# An antibody Fv against the ribonuclease P protein component

The binder covered a helix, neighbouring strands and flanking loops on the ribonuclease P protein component of a Gammaproteobacteria bacterium. This surface mixed hydrophobic side chains with lysines, arginines and histidines.

Target: MHDSQEQKLEFQLPKRCRLTGSAQFGAVFSQHKKVSNRHFRILVRYKHDQSDSRIGIIVSRRVSRKAVNRNRIKRQLREAFRLNRHKLKNMDLIVIAHRICETATNDELSGSVIKLLRKLES

Starting Fv: VH: EVQLQQSGTVLARPGASVKMSCEASGYIEDFEPFHWLKKRPGQGLEWIGTIVADFGYTSYNQRFKGKAKLTAVTSTSTAYMELSSLTNEDSAVYYCTRDDFNAESSSDRDYWGQGTTLTVSS VL: DIQMTQTTSSLSASLGDRVTISCRASQDVPKSLTWYQQKPDGTVKLLIYYGSKRLSGVPSRFSGSGSGTDYSLTISNLEQEDVANYFCQQFYGEIYTFGGGTKLEIK

The predicted pose of the binder on its target:
Amino acid sequence: MHDSQEQKLEFQLPKRCRLTGSAQFGAVFSQHKKVSNRHFRILVRYKHDQSDSRIGIIVSRRVSRKAVNRNRIKRQLREAFRLNRHKLKNMDLIVIAHRICETATNDELSGSVIKLLRKLES
Amino acid sequence: EVQLQQSGTVLARPGASVKMSCEASGYIEDFEPFHWLKKRPGQGLEWIGTIVADFGYTSYNQRFKGKAKLTAVTSTSTAYMELSSLTNEDSAVYYCTRDDFNAESSSDRDYWGQGTTLTVSS
Amino acid sequence: DIQMTQTTSSLSASLGDRVTISCRASQDVPKSLTWYQQKPDGTVKLLIYYGSKRLSGVPSRFSGSGSGTDYSLTISNLEQEDVANYFCQQFYGEIYTFGGGTKLEIK
């Protein structure tokens, strides 16, 4: 058995680890816990079925009118989740960016969301 | 600060429909949900449903499916609830609530409307 | 549905007293419990969230405790302004459910 191949697959962000469609987002919106800091709010819905954690990301036009910048923020959040998802069990997350993210550097975005994800680890 | 202003007292006859409103003022994130609750004398609060206007999501307590319909207009920051086929059991005070949108703390705060009294009588 | 039970529907106490209001869930609701205060004029305030965390601006004489299925709200050093209905709410299950409330009165 090739441990490095399995570990590499564990760090990939497959489609099953993304929230898709209004039903999955709506379940989190209707029932969740919150953690927040200056850059982000994370809504967390705990699942009871031992399934992989999933992420949804909201970066509204109120954060930045520039699509390239909204996509930059989204990429940082996806990468942070991808690298840390193995530490997060049985959760559906929605990460919501605040307006201060518009001018934040990639390092600030990454460091900030990782601090919040650590609050969700057991 | 956020304030929720609900529409006034409604007197209705059995079989009618009514539509009540909840207008939010102050700084508001359109992705934050509006929740609707029912309070009858001598009974605990009941959750009716939740709407997230910017995302186009609604979720209903099964007991209120077909009874309640939630809509919202983001441009006016107003949520609506329509109750149909009214009976005496629908006589209650109805509240709208919103989650706190402030991201700088991990505390959750709710904002509550003043309530709308509905009286259904023959 | 997860049922929330507050077996004491009303409670009478004196100024300065310490009172405890109980809330039991029909199943485990780990940390997903909120306490509300409804004043006689109908206004509702959140007091305690996640079972024990006091909302900013809530007096320190209010405290929440408990875990699993059993939760309590304690009010120390009772003041006249504490006359209200106190109810719990769980947000762990698919449907939010509320306790029936405990009305607190001052003798």

All structures and binding outcomes here were computed, and none was measured. Numbering runs sequentially along each chain, without an antibody numbering scheme. Each candidate was built on and compared with the reference, the best design up to that point.

## The heavy-chain loops and the light-chain rim

Introduced together, heavy-chain Asn102Thr and light-chain Tyr50Thr conserved predicted affinity. Threonine 102 grazed target His98 as well as Arg41, which the asparagine had brushed. Light-chain Tyr50 had packed against target Lys33 and hydrogen-bonded to the Lys34 backbone, while threonine made no lasting contact. New contacts from heavy-chain Tyr27 and Glu29 to target Arg62 may have compensated.

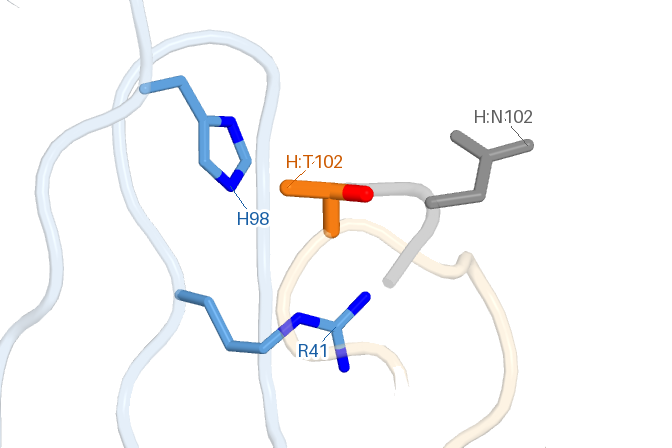
Heavy-chain Asn102Thr near target Arg41 and His98, with the old side chain gray, the new one orange and target residues blue. The close-ups each come from a single predicted structure, whose polar contacts are dashed; the description keeps to bonds found in a majority of the models.

Carrying heavy-chain Ala103Gln and Ser105Asn, the binder was about unchanged in predicted binding. The alanine had rested against target His98, and the serine had no regular partner. The larger amides could not be placed reliably.

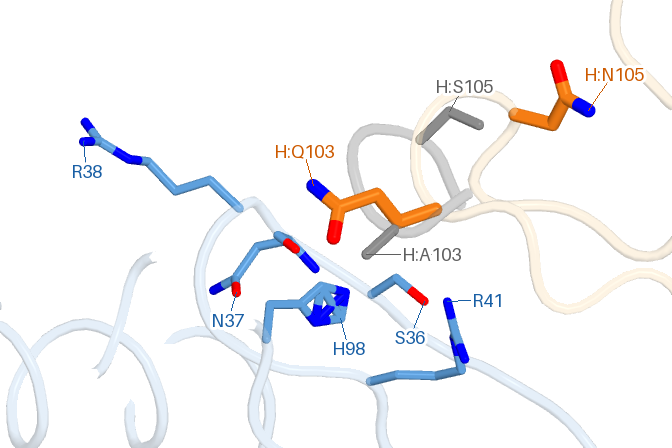
Heavy-chain Ala103Gln and Ser105Asn near target Arg38, Arg41 and His98.

The heavy-chain Glu29Asn and Phe55Leu candidate was modelled as roughly equivalent to the reference. The glutamate had only skimmed target Arg62, while the phenylalanine lay against target Ser22, Phe25 and Phe29. Leucine might also suit that hydrophobic patch, but the pose was uncertain.

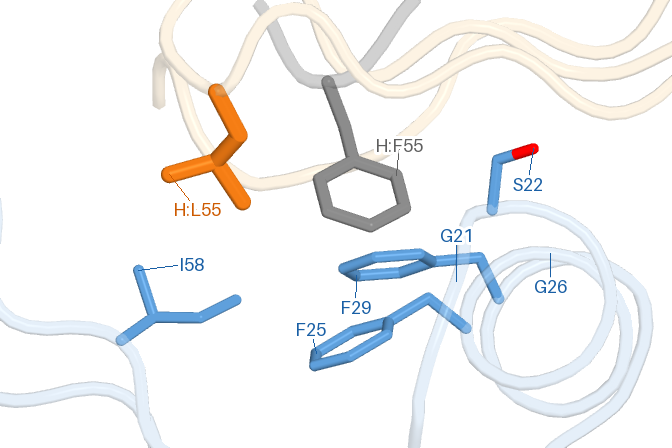
Heavy-chain Phe55Leu beside target Ser22, Phe25 and Phe29.

Heavy-chain Phe31Leu with light-chain Tyr92Gly presumably made the binder inferior to the reference. The original rings had packed against target Ile96 and His48, respectively. Losing either could have mattered, and no dependable pose emerged. The starting design remained the reference.

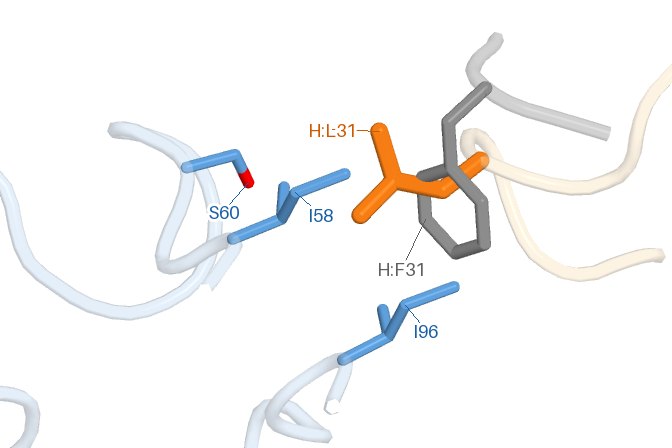
Heavy-chain Phe31Leu near target Ile58, Ser60 and Ile96.

## CDR-H3 and the target's strands

Heavy-chain Asp99Glu and light-chain Pro30Ser left predicted affinity about the same. The aspartate had packed and formed a salt bridge with target Lys34, whereas the longer glutamate hydrogen-bonded to target His32, perhaps an even trade. Neither light-chain residue had a steady partner. The pair was not kept.

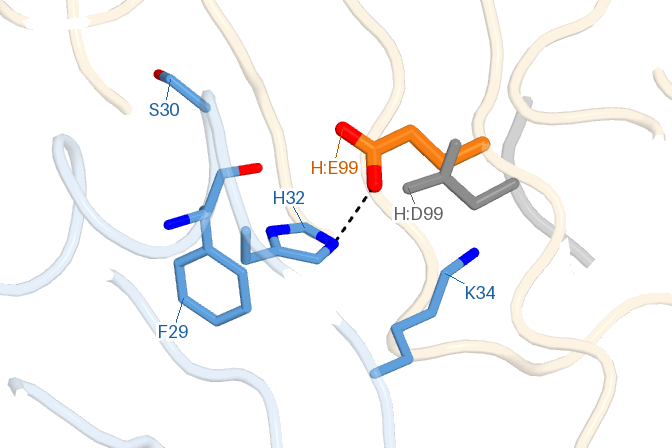
Heavy-chain Asp99Glu near target His32 and Lys34.

With heavy-chain Phe101Leu and Ser107Asn, predicted binding improved. The phenylalanine had hydrogen-bonded through its backbone to target Arg41, whereas leucine packed among target Phe29, His32, Lys34 and Leu43. The asparagine brushed Arg41, where serine had no stable contact. A better fit for the branched side chain was a plausible cause, though it was not isolated. Both swaps entered the reference.

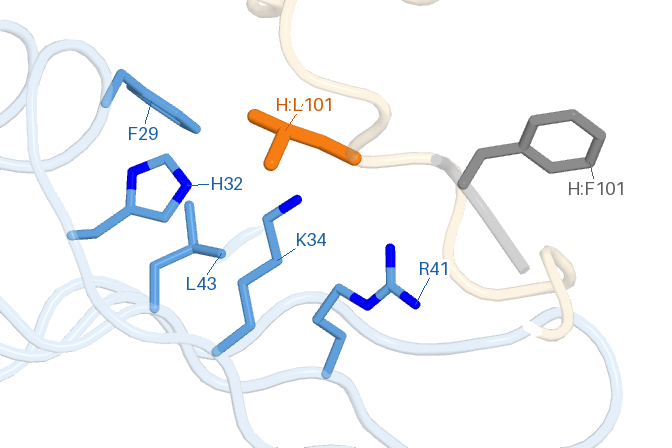
Heavy-chain Phe101Leu among target Phe29, His32, Lys34, Arg41 and Leu43.

The heavy-chain Glu104Asp and light-chain Ser32Phe candidate was a weaker predicted binder. The shorter acid lost a faint contact with target Arg99. The phenylalanine reached target Tyr46, where serine had been unengaged, but light-chain Tyr92 lost its backbone hydrogen bond to target Gln31. This comparison could not separate the swaps.

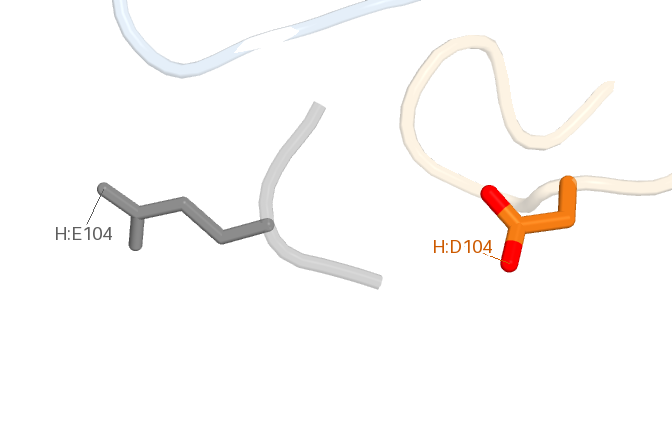
Heavy-chain Glu104Asp, with the old binder laid onto the new pose and no target residue close enough to draw.

Heavy-chain Ser105Trp and Arg109Asn were expected to leave the binder inferior to the reference. The serine had just reached target Arg41, and the replaced arginine had no consistent contact. Tryptophan may have crowded the loop, but the pose was too uncertain to tell.

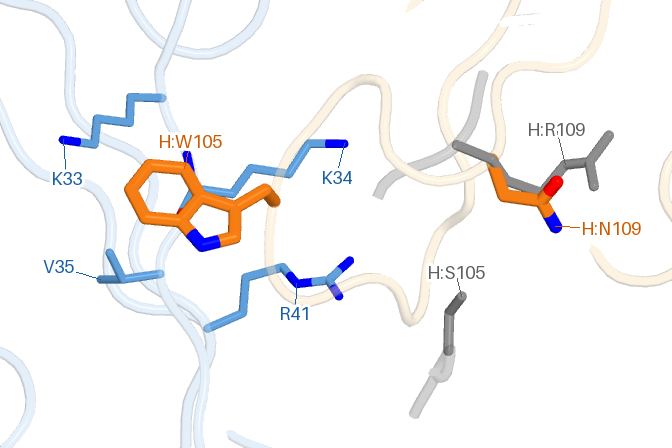
Heavy-chain Ser105Trp and Arg109Asn, laid onto the earlier pose, near target Lys33, Lys34 and Arg41.

Heavy-chain Val52Asp with the reversal Leu101Phe severely compromised predicted affinity. Valine and leucine had both packed against target Phe29. No reliable pose was obtained, but a charge beside that ring would probably be costly, and the reversal may have undone the leucine's fit.

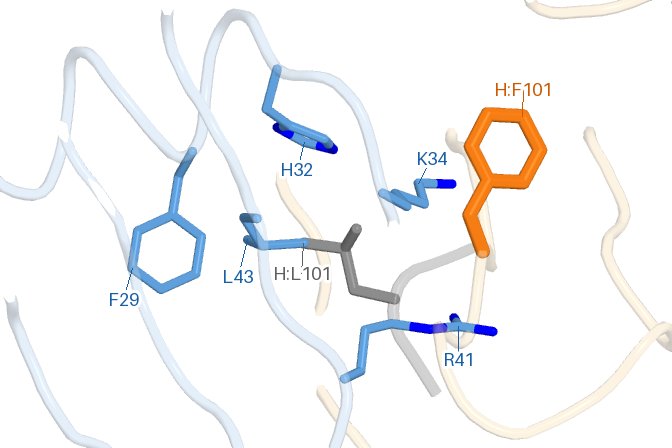
Heavy-chain Leu101Phe, laid onto the earlier pose, among target Phe29, His32, Lys34 and Leu43.

## The helix and its surroundings

Carrying heavy-chain Asn102Leu and light-chain Tyr96Lys, the binder improved in modelled binding. Leucine kept the asparagine's light contact with target Arg41 and also grazed Arg62 and Ile96. Lysine retained the tyrosine's hydrogen bond to the target Ser30 backbone but not its packing on Gln31. The gain may have been indirect: heavy-chain Ala103 now bonded through its backbone to Arg41, and heavy-chain Glu104 engaged target His98 and the Arg99 backbone. Both swaps were carried forward.

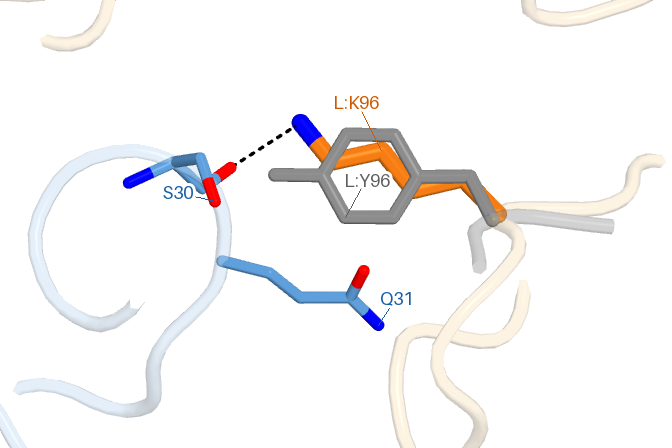
Light-chain Tyr96Lys beside target Ser30 and Gln31.

The heavy-chain Tyr57Phe and light-chain Ile95Pro candidate was a predicted equal of the reference. Without its hydroxyl, the ring moved from target Ala23, Gly26 and Ala27 to Ser22, Phe25 and Phe29, while heavy-chain Phe55 lost Ser22 and Phe25. One ring apparently stood in for another. Proline merely brushed target Gln31, where isoleucine had no steady contact. Neither swap was retained.

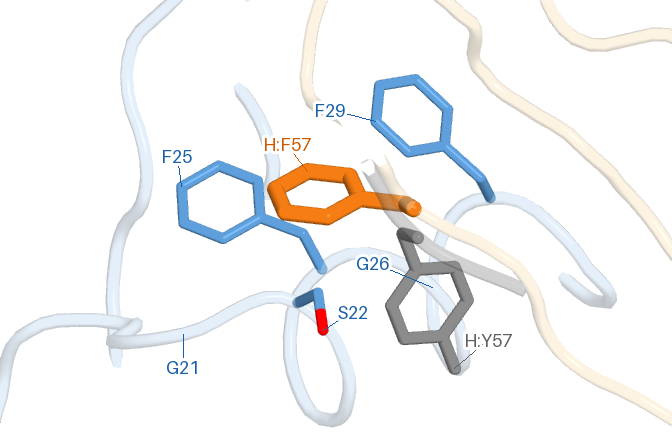
Heavy-chain Tyr57Phe near target Ser22, Phe25 and Phe29, with the old binder laid onto the new pose.

## CDR-H1, CDR-H3 and the light-chain loops

Heavy-chain Ile28Thr alone was predicted to make the binder superior, and it joined the reference. Neither residue held a steady target contact in this comparison. Elsewhere, a backbone hydrogen bond to target Arg41 passed from heavy-chain Ala103 to Asn107. The contacts did not explain the gain.

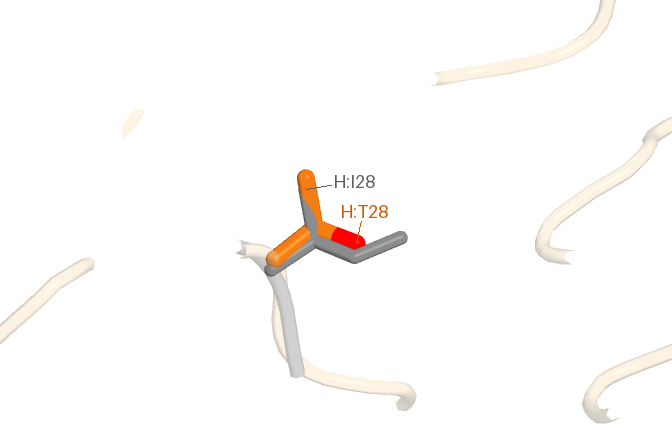
Heavy-chain Ile28Thr, with no target residue close enough to draw.

Introduced together, heavy-chain Ala103Gly and light-chain Ser32Phe raised predicted affinity. The alanine had packed and hydrogen-bonded with target His98, whereas glycine bonded through its backbone to target Arg41, perhaps helped by its flexibility. Phenylalanine replaced the serine's hydrogen bond to target Lys33 with packing against Lys33 and Tyr46, and light-chain Tyr50 gained a bond to that lysine. Both swaps were kept, so Ser32Phe was at least acceptable in this setting.

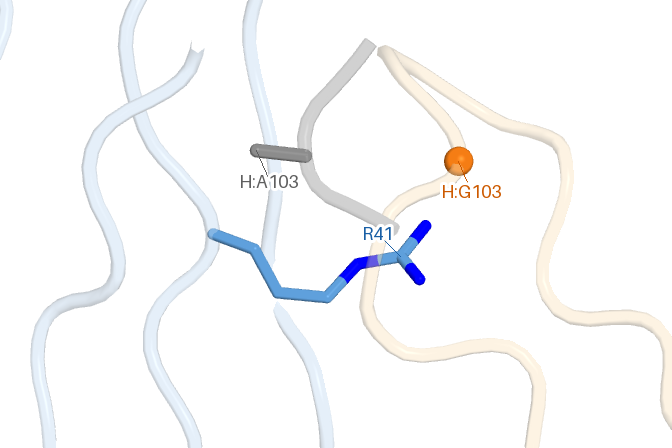
Heavy-chain Ala103Gly beside target Arg41, with the old binder laid onto the new pose.

With heavy-chain Phe31Leu and light-chain Pro30Arg, predicted binding was impaired. The phenylalanine had spanned target Phe29, Ile58 and Ile96, but leucine reached only Phe29, suggesting an underfilled hydrophobic site. Heavy-chain Tyr27 also lost target Arg62. Neither proline nor arginine engaged the target steadily.

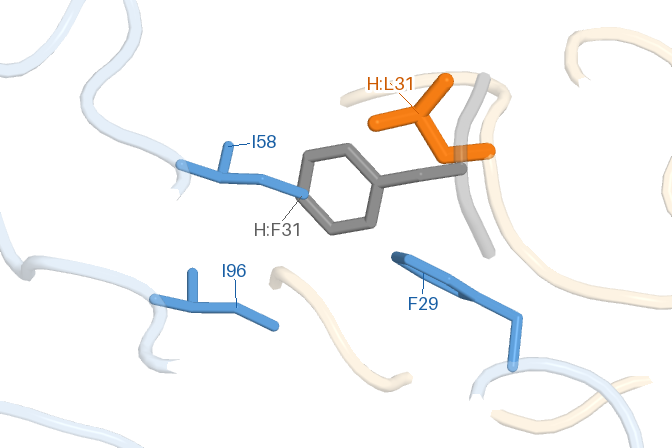
Heavy-chain Phe31Leu near target Phe29, Ile58 and Ile96.

The candidate with only heavy-chain Glu104Asp was modelled as a weaker binder. Glutamate had packed against target His98, which aspartate scarcely reached, and several light-chain hydrogen bonds rearranged. With the charge unchanged, length seemed to matter. This swap could also account for the earlier setback alongside light-chain Ser32Phe.

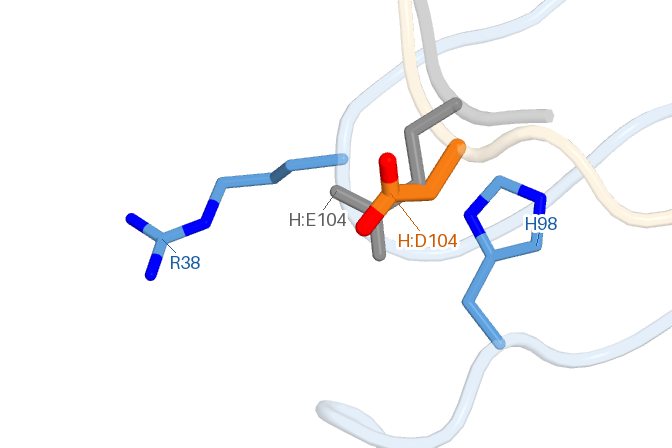
Heavy-chain Glu104Asp near target Arg38 and His98.

Heavy-chain Phe31Leu with light-chain Glu94Leu presumably made the binder far inferior. The heavy-chain leucine kept target Phe29 and Ile58 but missed Ile96. The light-chain leucine gave up the glutamate's salt bridge to target Arg45, only skimming it and Gln31. Losing that charge pair probably compounded the poorer packing.

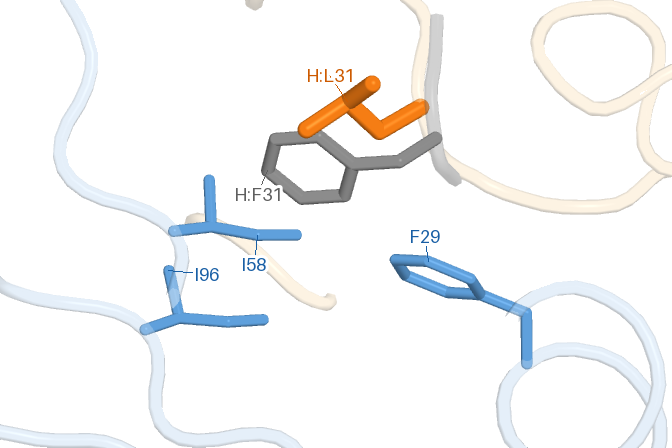
Heavy-chain Phe31Leu with target Phe29, Ile58 and Ile96.

Heavy-chain Ser106Gly and light-chain Pro30Arg sharply reduced predicted affinity. Neither original residue had a steady partner, nor did glycine, and arginine only grazed target Ser122. Heavy-chain Leu101 lost its packing on target Lys34, and light-chain Lys96 lost target Gln31. Looser loops or added positive charge near a basic target might have been responsible, but the contacts left the cause open.

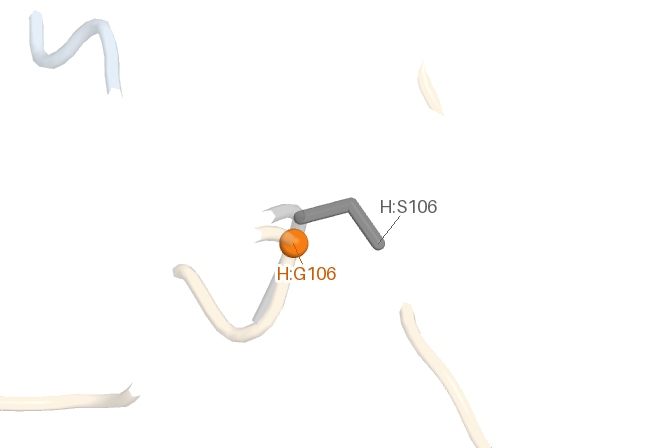
Heavy-chain Ser106Gly, with no target residue close enough to draw.

## The interface as a whole

The best design carried heavy-chain Ile28Thr, Phe101Leu, Asn102Leu, Ala103Gly and Ser107Asn, with light-chain Ser32Phe and Tyr96Lys. It was predicted to bind far better than the starting Fv, with a confidently modelled interface.

Final Fv: VH: EVQLQQSGTVLARPGASVKMSCEASGYTEDFEPFHWLKKRPGQGLEWIGTIVADFGYTSYNQRFKGKAKLTAVTSTSTAYMELSSLTNEDSAVYYCTRDDLLGESSNDRDYWGQGTTLTVSS VL: DIQMTQTTSSLSASLGDRVTISCRASQDVPKFLTWYQQKPDGTVKLLIYYGSKRLSGVPSRFSGSGSGTDYSLTISNLEQEDVANYFCQQFYGEIKTFGGGTKLEIK

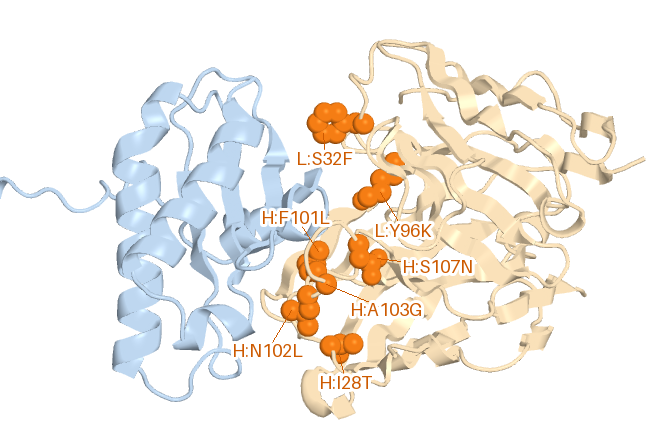
The final complex, with the target pale blue, the binder pale orange and side chains that differ from the start as orange spheres.

The predictions favored hydrophobic cover around target Phe29, supplied by heavy-chain Phe31, Val52, Phe55 and Leu101, with heavy-chain Tyr57 along the helix. Heavy-chain position 31 appeared to need a ring reaching target Ile58 and Ile96, and position 101 a branched aliphatic side chain. Light-chain Phe32 suited target Lys33 and Tyr46.

Around this core, the models favored acids facing arginines: heavy-chain Glu29 with target Arg62, heavy-chain Asp108 with target Arg41, and light-chain Glu94 with target Arg45. Arg41 also bonded to the backbone of heavy-chain Asp100, Gly103 and Asn107, while light-chain CDR-L3 hydrogen-bonded to target Ser30 and Gln31.

The clearest swap to avoid was heavy-chain Glu104Asp, which lowered predicted affinity on its own. The predictions also argued against heavy-chain Phe31Leu, Val52Asp, Ser105Trp and Ser106Gly, and light-chain Pro30Arg and Glu94Leu, although each was tested only alongside another swap.